# Side-chain substitutions in a minibinder against L-rhamnose mutarotase

The target is L-rhamnose mutarotase from Cohnella.

Target sequence: MKRHAYRMSVKKGCEEIYIKHHEQVLPGLLQALKESGIRNYSIFMDGTDLFAYMECDDIDGAWAYVRSHPANEEWSILLTPIMALVDSKDVEPRMKPMKEVFRLDDE

Starting binder sequence: NKEELLKEFLEQIKRLIRALFLAMMEIIEAFMKKDDDEDDEEEVEEMLKEMIKNFIKRFRKKLMKFLKKLNQ

The two are predicted to dock like this:
């Protein structure tokens, strides 16, 4: 299964809000993520920096599926206002892809 | 039938309004716990304005889609 990693950021002062929302992710969104084919999805946080890891063979199809789900609309209302630009020169928030530089194969 | 379509539409809108209200309250509460800083107040105002603007855009799209379904 293909691996994906992304960088994201939260606005300064909104770190606790971000954590709180992820303690009770909308059940409909959880179901949509599972149906999309995304697996092993984790988000790690250091200050305002976020690092997401997930596995999916068709990541573009998976995100399209999730974005079309009604629960994603509610989630976007909750989360989009507290997300920041990854780079201060960006004009919109986004997930920036990260290059995989090492993997230990457990075979 | 049209009555079921209206009920579904109203339930969708109610959920979105609740999400908006919750999101706005969380932001206000988080910034009220911090020292009053002129920059923080301005940032909060801009965040709230953008949230309302985006919500209105979403509502318009959903309303138009709903009206189209009623005319089918």

All structures and binding outcomes described here are computed predictions, not experimental measurements.

## 1. A19L, E43W and K62Y

Set against the starting design, which is the first incumbent, the A19L/E43W/K62Y mutant is predicted to bind far more weakly. In the binder's first helix, Leu19 keeps alanine's contacts with target Ile77 and Leu78 and adds Glu74. In the second helix, Trp43 reaches target Gly13 and the backbone of Lys12, while Tyr62 replaces a salt bridge to target Glu73 with a hydrogen bond.

The binder shifts, and its Arg15 and Leu16 stop packing against target Glu74. Added bulk or lost charge may be responsible, but the substitutions cannot be judged separately. None is kept.

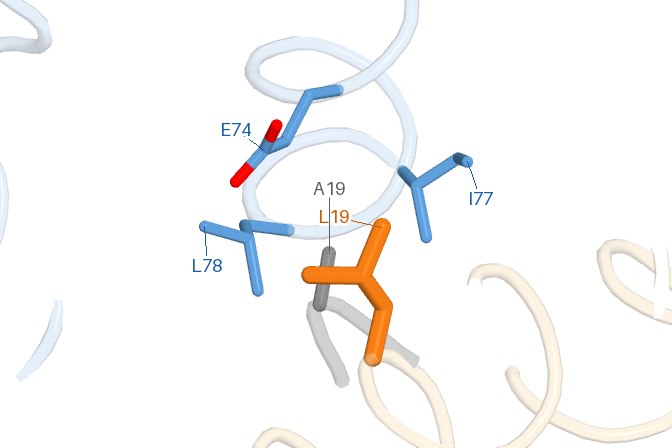
A19L beside target Glu74, Ile77 and Leu78, with the old side chain in gray, the new one in orange and target residues in blue. The close-ups each come from a single predicted structure, whose polar contacts are dashed; some don't hold up in repeat predictions, and the text doesn't count them.

## 2. K62R

In comparison to the incumbent, the binder carrying K62R shows a large loss of predicted affinity. Arginine preserves the salt bridge to target Glu73 but not lysine's packing against it. Farther away, binder Phe31 loses target Cys14, and binder Phe55 loses target Ile77. Positive charge alone seems insufficient here, perhaps because the broad guanidinium group needs a different geometry. Lys62 stays.

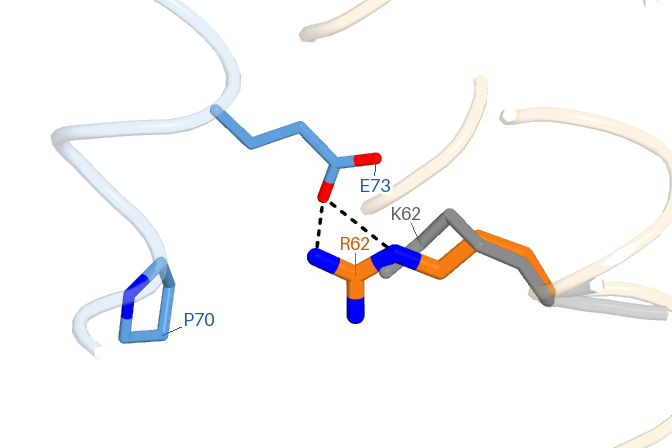
K62R with target Pro70 and Glu73.

## 3. L16V

L16V is expected to leave the strength of the complex about unchanged. The shorter side chain, in the first helix, gives up target Glu74 but still meets Glu73 and Ile77. Leucine's extra reach therefore appears dispensable, but the mutant does not displace the incumbent.

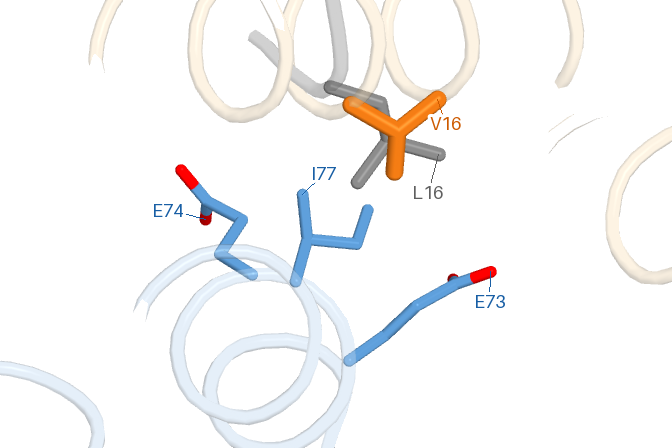
L16V with target Glu73, Glu74 and Ile77.

## 4. A23R and A30N

Together, A23R and A30N are predicted to weaken binding severely. In the incumbent, these first-helix alanines lie against target Leu78 and Ile17, respectively. The mutant cannot be placed reliably on the target, so its contacts are unknown. Larger polar groups plausibly fit badly where a methyl group meets a hydrophobic surface, although either substitution could be the cause. Both alanines stay.

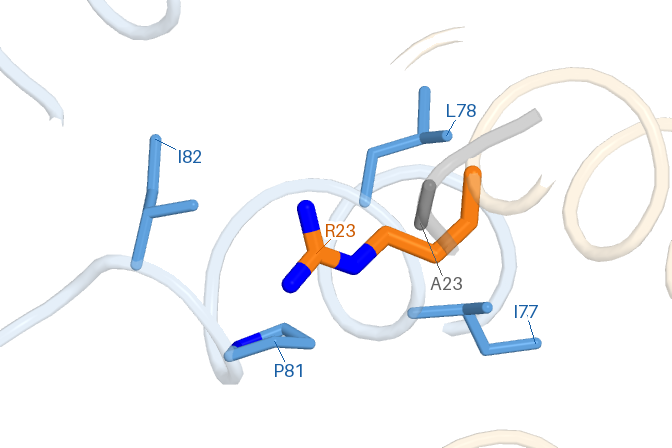
A23R with target Ile77, Leu78, Pro81 and Ile82.

## 5. R15K, L16V and I27M

Versus the incumbent, the R15K/L16V/I27M mutant binds more weakly in the prediction. Binder Lys15 still touches target Glu74 but lacks arginine's salt bridge, and Val16 again falls short of that glutamate. Binder Ile27 rests against target Ile82, whereas Met27 only grazes it and the nearby Cys14 and Pro81.

New contacts between the second helix and target Val91 do not make up the difference. Since L16V alone is about neutral, suspicion falls on the lost salt bridge or the looser packing at position 27. The incumbent stands.

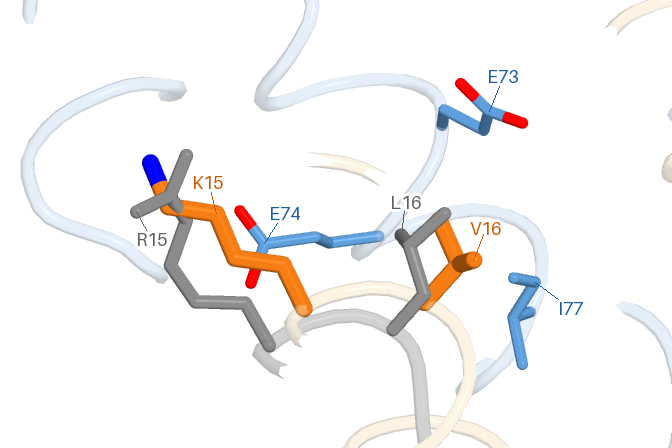
L16V and R15K with target Glu73, Glu74 and Ile77.

## 6. R58V

Compared with the incumbent, the binder carrying R58V shows essentially no change in computed affinity. In the second helix, Arg58 spans target Glu73 and Ile77, while valine reaches only Glu73. Binder Lys62 also stops packing on that glutamate. Elsewhere, binder Met47 gains target Cys14 and Ile82, and binder Glu50 forms a salt bridge with target Lys11. These gains may offset the losses, and Arg58 is retained.

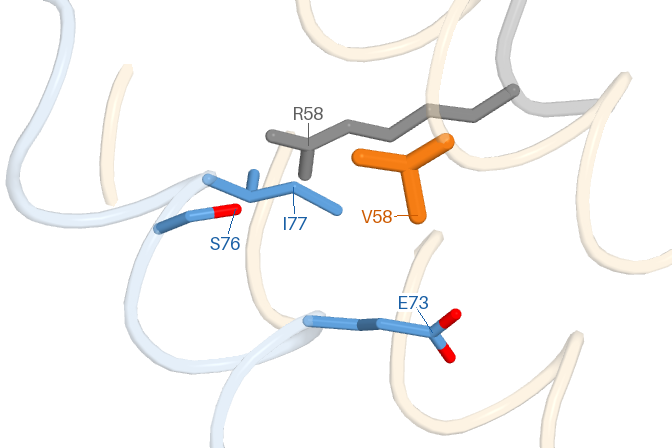
R58V with target Glu73, Ser76 and Ile77.

## 7. A30P and K62R

The combination of A30P and K62R is expected to weaken the complex greatly. No dependable bound arrangement emerges, so the fate of the contacts with target Ile17 and Glu73 cannot be traced. Proline lacks a backbone amide hydrogen and could distort the first helix. However, K62R is already very damaging alone, so proline's share is unknown. Neither substitution is kept.

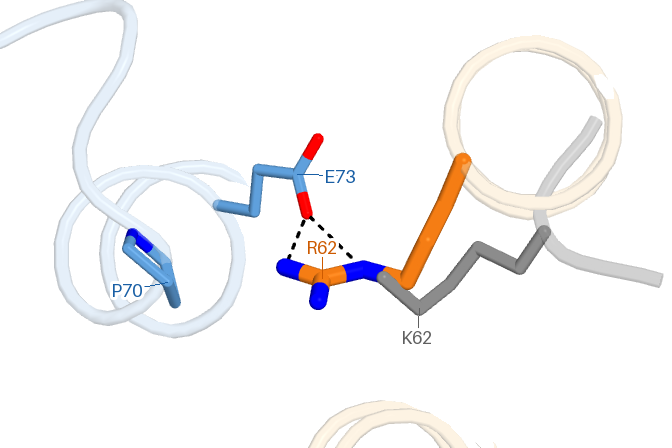
K62R, from the double mutant, with target Pro70 and Glu73.

## 8. M47A

M47A sharply weakens predicted binding. In the incumbent, this second-helix methionine only brushes target Lys11, Cys14, Pro81 and Ile82, yet the alanine mutant has no trustworthy placement on the target. Such light contacts do not explain so large an effect, though methionine may help cover this largely nonpolar patch. Met47 stays.

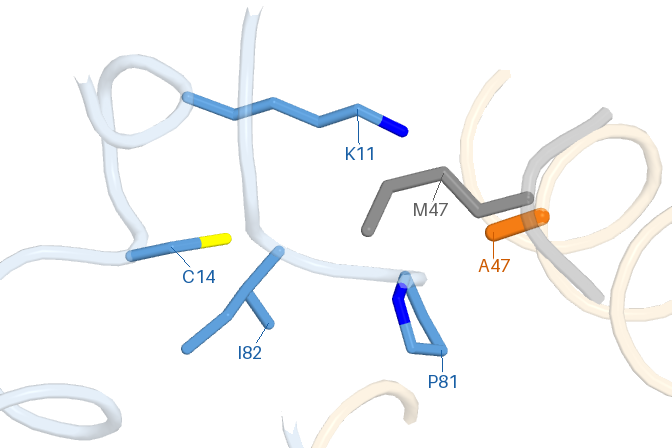
M47A with target Lys11, Cys14, Pro81 and Ile82.

## 9. M51A

Set against the incumbent, the M51A mutant is predicted to bind more tightly. Alanine maintains methionine's contact with target Pro81 from the second helix. Meanwhile, binder Met47 settles against target Cys14 and Pro81, and binder Ala19 gains target Glu74. A methyl group apparently suffices at position 51, and removing the remaining bulk may let neighbouring residues seat better. The mutant becomes the incumbent.

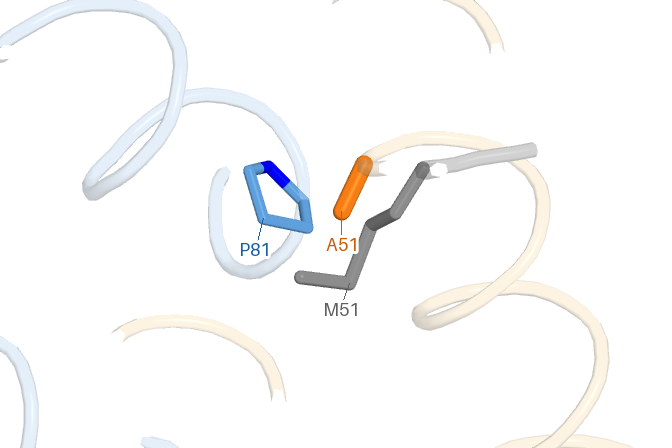
M51A with target Pro81.

## 10. E26D, E50Q and N54G

In comparison to the new incumbent, the binder carrying E26D, E50Q and N54G shows a gain in predicted affinity. In the first helix, Asp26 keeps the salt bridge to target Lys20, packs against Ile17 in place of Lys20, and adds a hydrogen bond to His21.

In the second helix, Gln50 trades a salt bridge with target Lys11 for packing on Pro81. Binder Gly54 gives up asparagine's hydrogen bonds to target Ser76 and Thr80 and only skims Ile77 and Val91. The fit of the shorter acid at position 26 is an attractive explanation, but no mutant isolates it. All three substitutions join M51A in the incumbent.

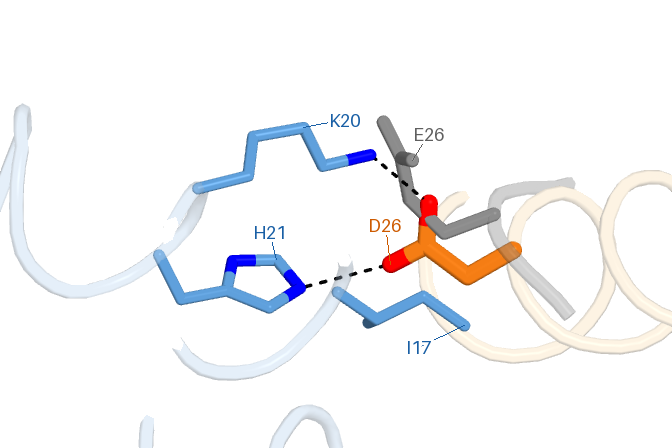
E26D with target Ile17, Lys20 and His21.

## 11. D26Q and E46A

D26Q with E46A is expected to weaken the complex. Binder Gln26 retains the contact with target Ile17 and the hydrogen bond to His21, but its neutral amide cannot form a salt bridge with Lys20. In the second helix, Ala46 loses glutamate's faint contact with target Lys11. Both substitutions remove negative charge near a target lysine, with the broken salt bridge the likelier cost. Neither is carried forward.

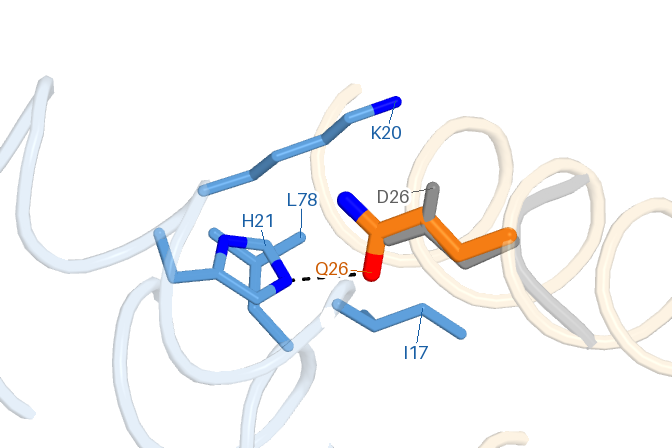
D26Q with target Ile17, Lys20, His21 and Leu78.

## 12. R15Q, E43I and K57R

Together, R15Q, E43I and K57R weaken modelled binding. Binder Gln15 stays against target Glu74 without the salt bridge, and Ile43 loses glutamate's salt bridge to target Lys11 without finding a lasting partner. In the second helix, Arg57 keeps target Val91 and exchanges Asp90 for Lys89. The lost charge pairs offer the simplest explanation, although their separate contributions are unresolved. The incumbent stands.

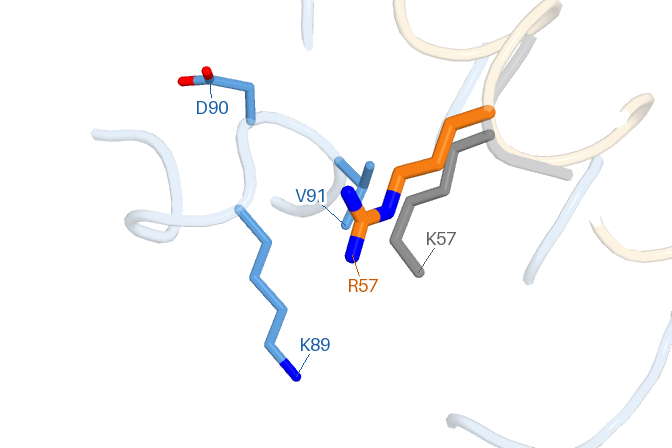
K57R with target Lys89, Asp90 and Val91.

## 13. R58Y

The R58Y mutant and the incumbent are predicted to bind about equally well. Tyrosine preserves the packing on target Glu73 and Ile77 and adds Ser76, but forfeits the hydrogen bonds that arginine now makes to the backbone of target Asp90 and Val91. The ring's broader packing may roughly repay that loss. The incumbent is unchanged.

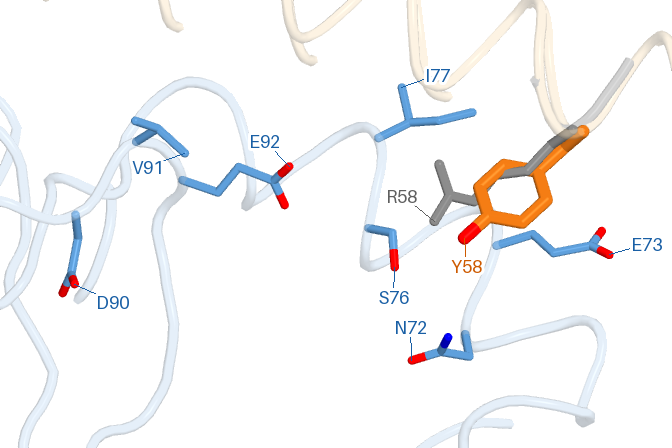
R58Y with target residues including Glu73, Ser76, Ile77, Asp90 and Val91.

## 14. K53E

Relative to the incumbent, the binder carrying K53E shows no appreciable change in predicted affinity. Lysine and glutamate both lean on target Val91 from the second helix. This contact probably uses the methylene groups they share, which would explain why reversing the charge matters little. Lys53 stays.

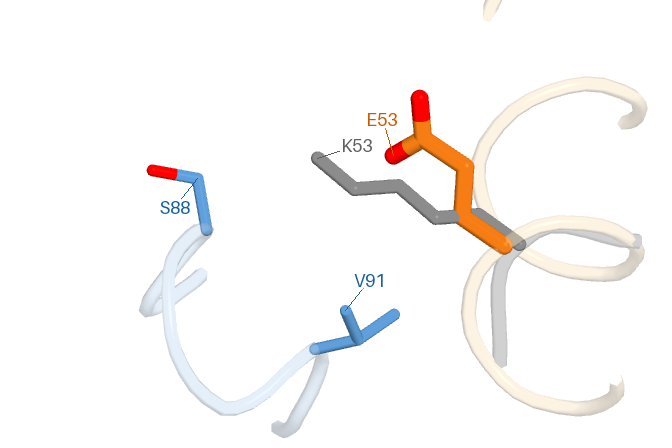
K53E with target Ser88 and Val91.

## 15. L22T and R58Y

L22T with R58Y is expected to strengthen the complex. In the first helix, Thr22 keeps leucine's contact with target Leu78, while binder Tyr58 again exchanges backbone hydrogen bonds for packing across target Glu73, Ser76 and Ile77. Binder Ala19, Ala30 and Phe31 gain contacts with target Leu78, Ile17 and Gly13, respectively, although binder Met47 loses target Ile82.

Because R58Y alone is about neutral in the same background, the gain points to L22T, acting either independently or with the tyrosine. The smaller threonine may allow the first helix to lie closer to the target. Both substitutions enter the incumbent.

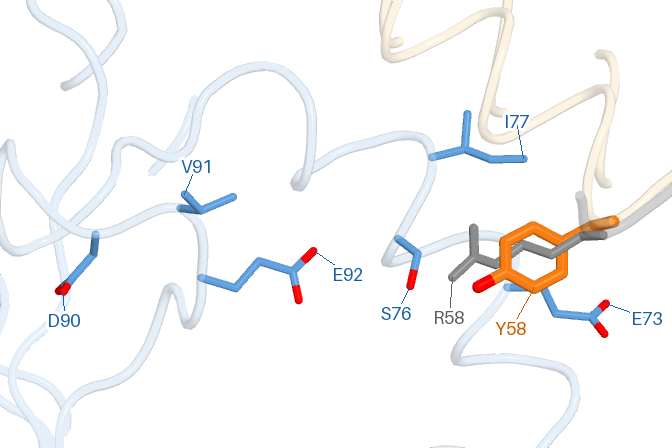
R58Y, from the double mutant, with target residues including Glu73, Ser76 and Ile77.

## 16. R18T

R18T has essentially no effect on predicted binding. Neither arginine nor threonine makes a persistent contact with the target from this first-helix position, which is consistent with the outcome. Arg18 stays.

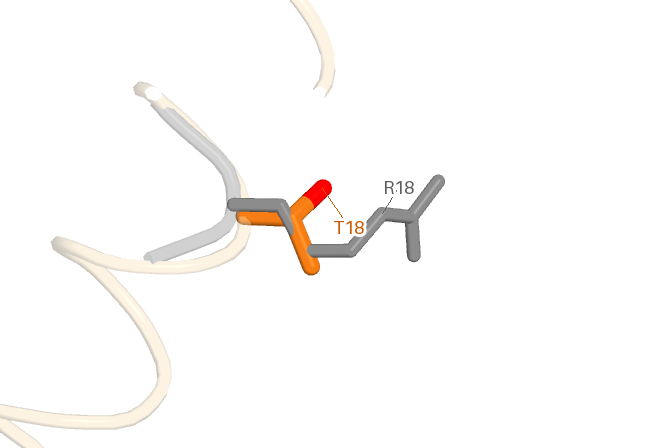
R18T, with no target residue near enough to be drawn.

## The final design and what the predictions favor

The best design carries L22T, E26D, E50Q, M51A, N54G and R58Y. Its interface is modelled with confidence, and it is predicted to bind far better than the starting design.

Final binder sequence: NKEELLKEFLEQIKRLIRALFTAMMDIIEAFMKKDDDEDDEEEVEEMLKQAIKGFIKYFRKKLMKFLKKLNQ

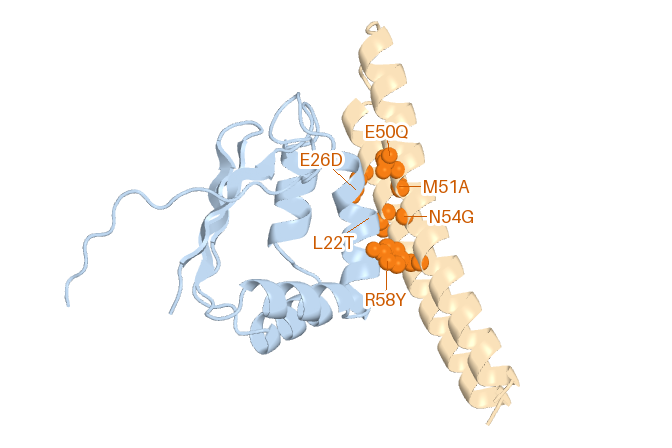
The final complex, with the target in pale blue, the binder in pale orange and the side chains that differ from the start as orange spheres.

The predictions favor a binder that covers the target's nonpolar Cys14, Ile17, Ile77, Leu78 and Pro81 with a mix of compact and longer side chains. Small residues suit the close approaches: alanine at binder positions 19, 23, 30 and 51, and threonine at 22, tested only alongside Tyr58. Larger ones supply reach, with binder Phe31 and Met47 meeting target Cys14, and binder Tyr58 lying across target Glu73, Ser76 and Ile77.

Around this patch, the predictions favor complementary charges. Binder Asp26 pairs with target Lys20 and hydrogen-bonds to His21, binder Glu43 pairs with target Lys11, and binder Lys62 pairs with target Glu73. Binder Arg15 also appears worth keeping, although in the final model it packs against target Glu74 without a salt bridge. Binder positions 16, 18 and 53 tolerate the replacements tried.

The clearest changes to avoid are shortening Met47 to alanine and exchanging Lys62 for arginine. Less certainly, since the evidence comes from combined substitutions, the predictions also disfavor bulky or polar replacements for the first-helix interface alanines and removal of the acids that pair with the target's lysines.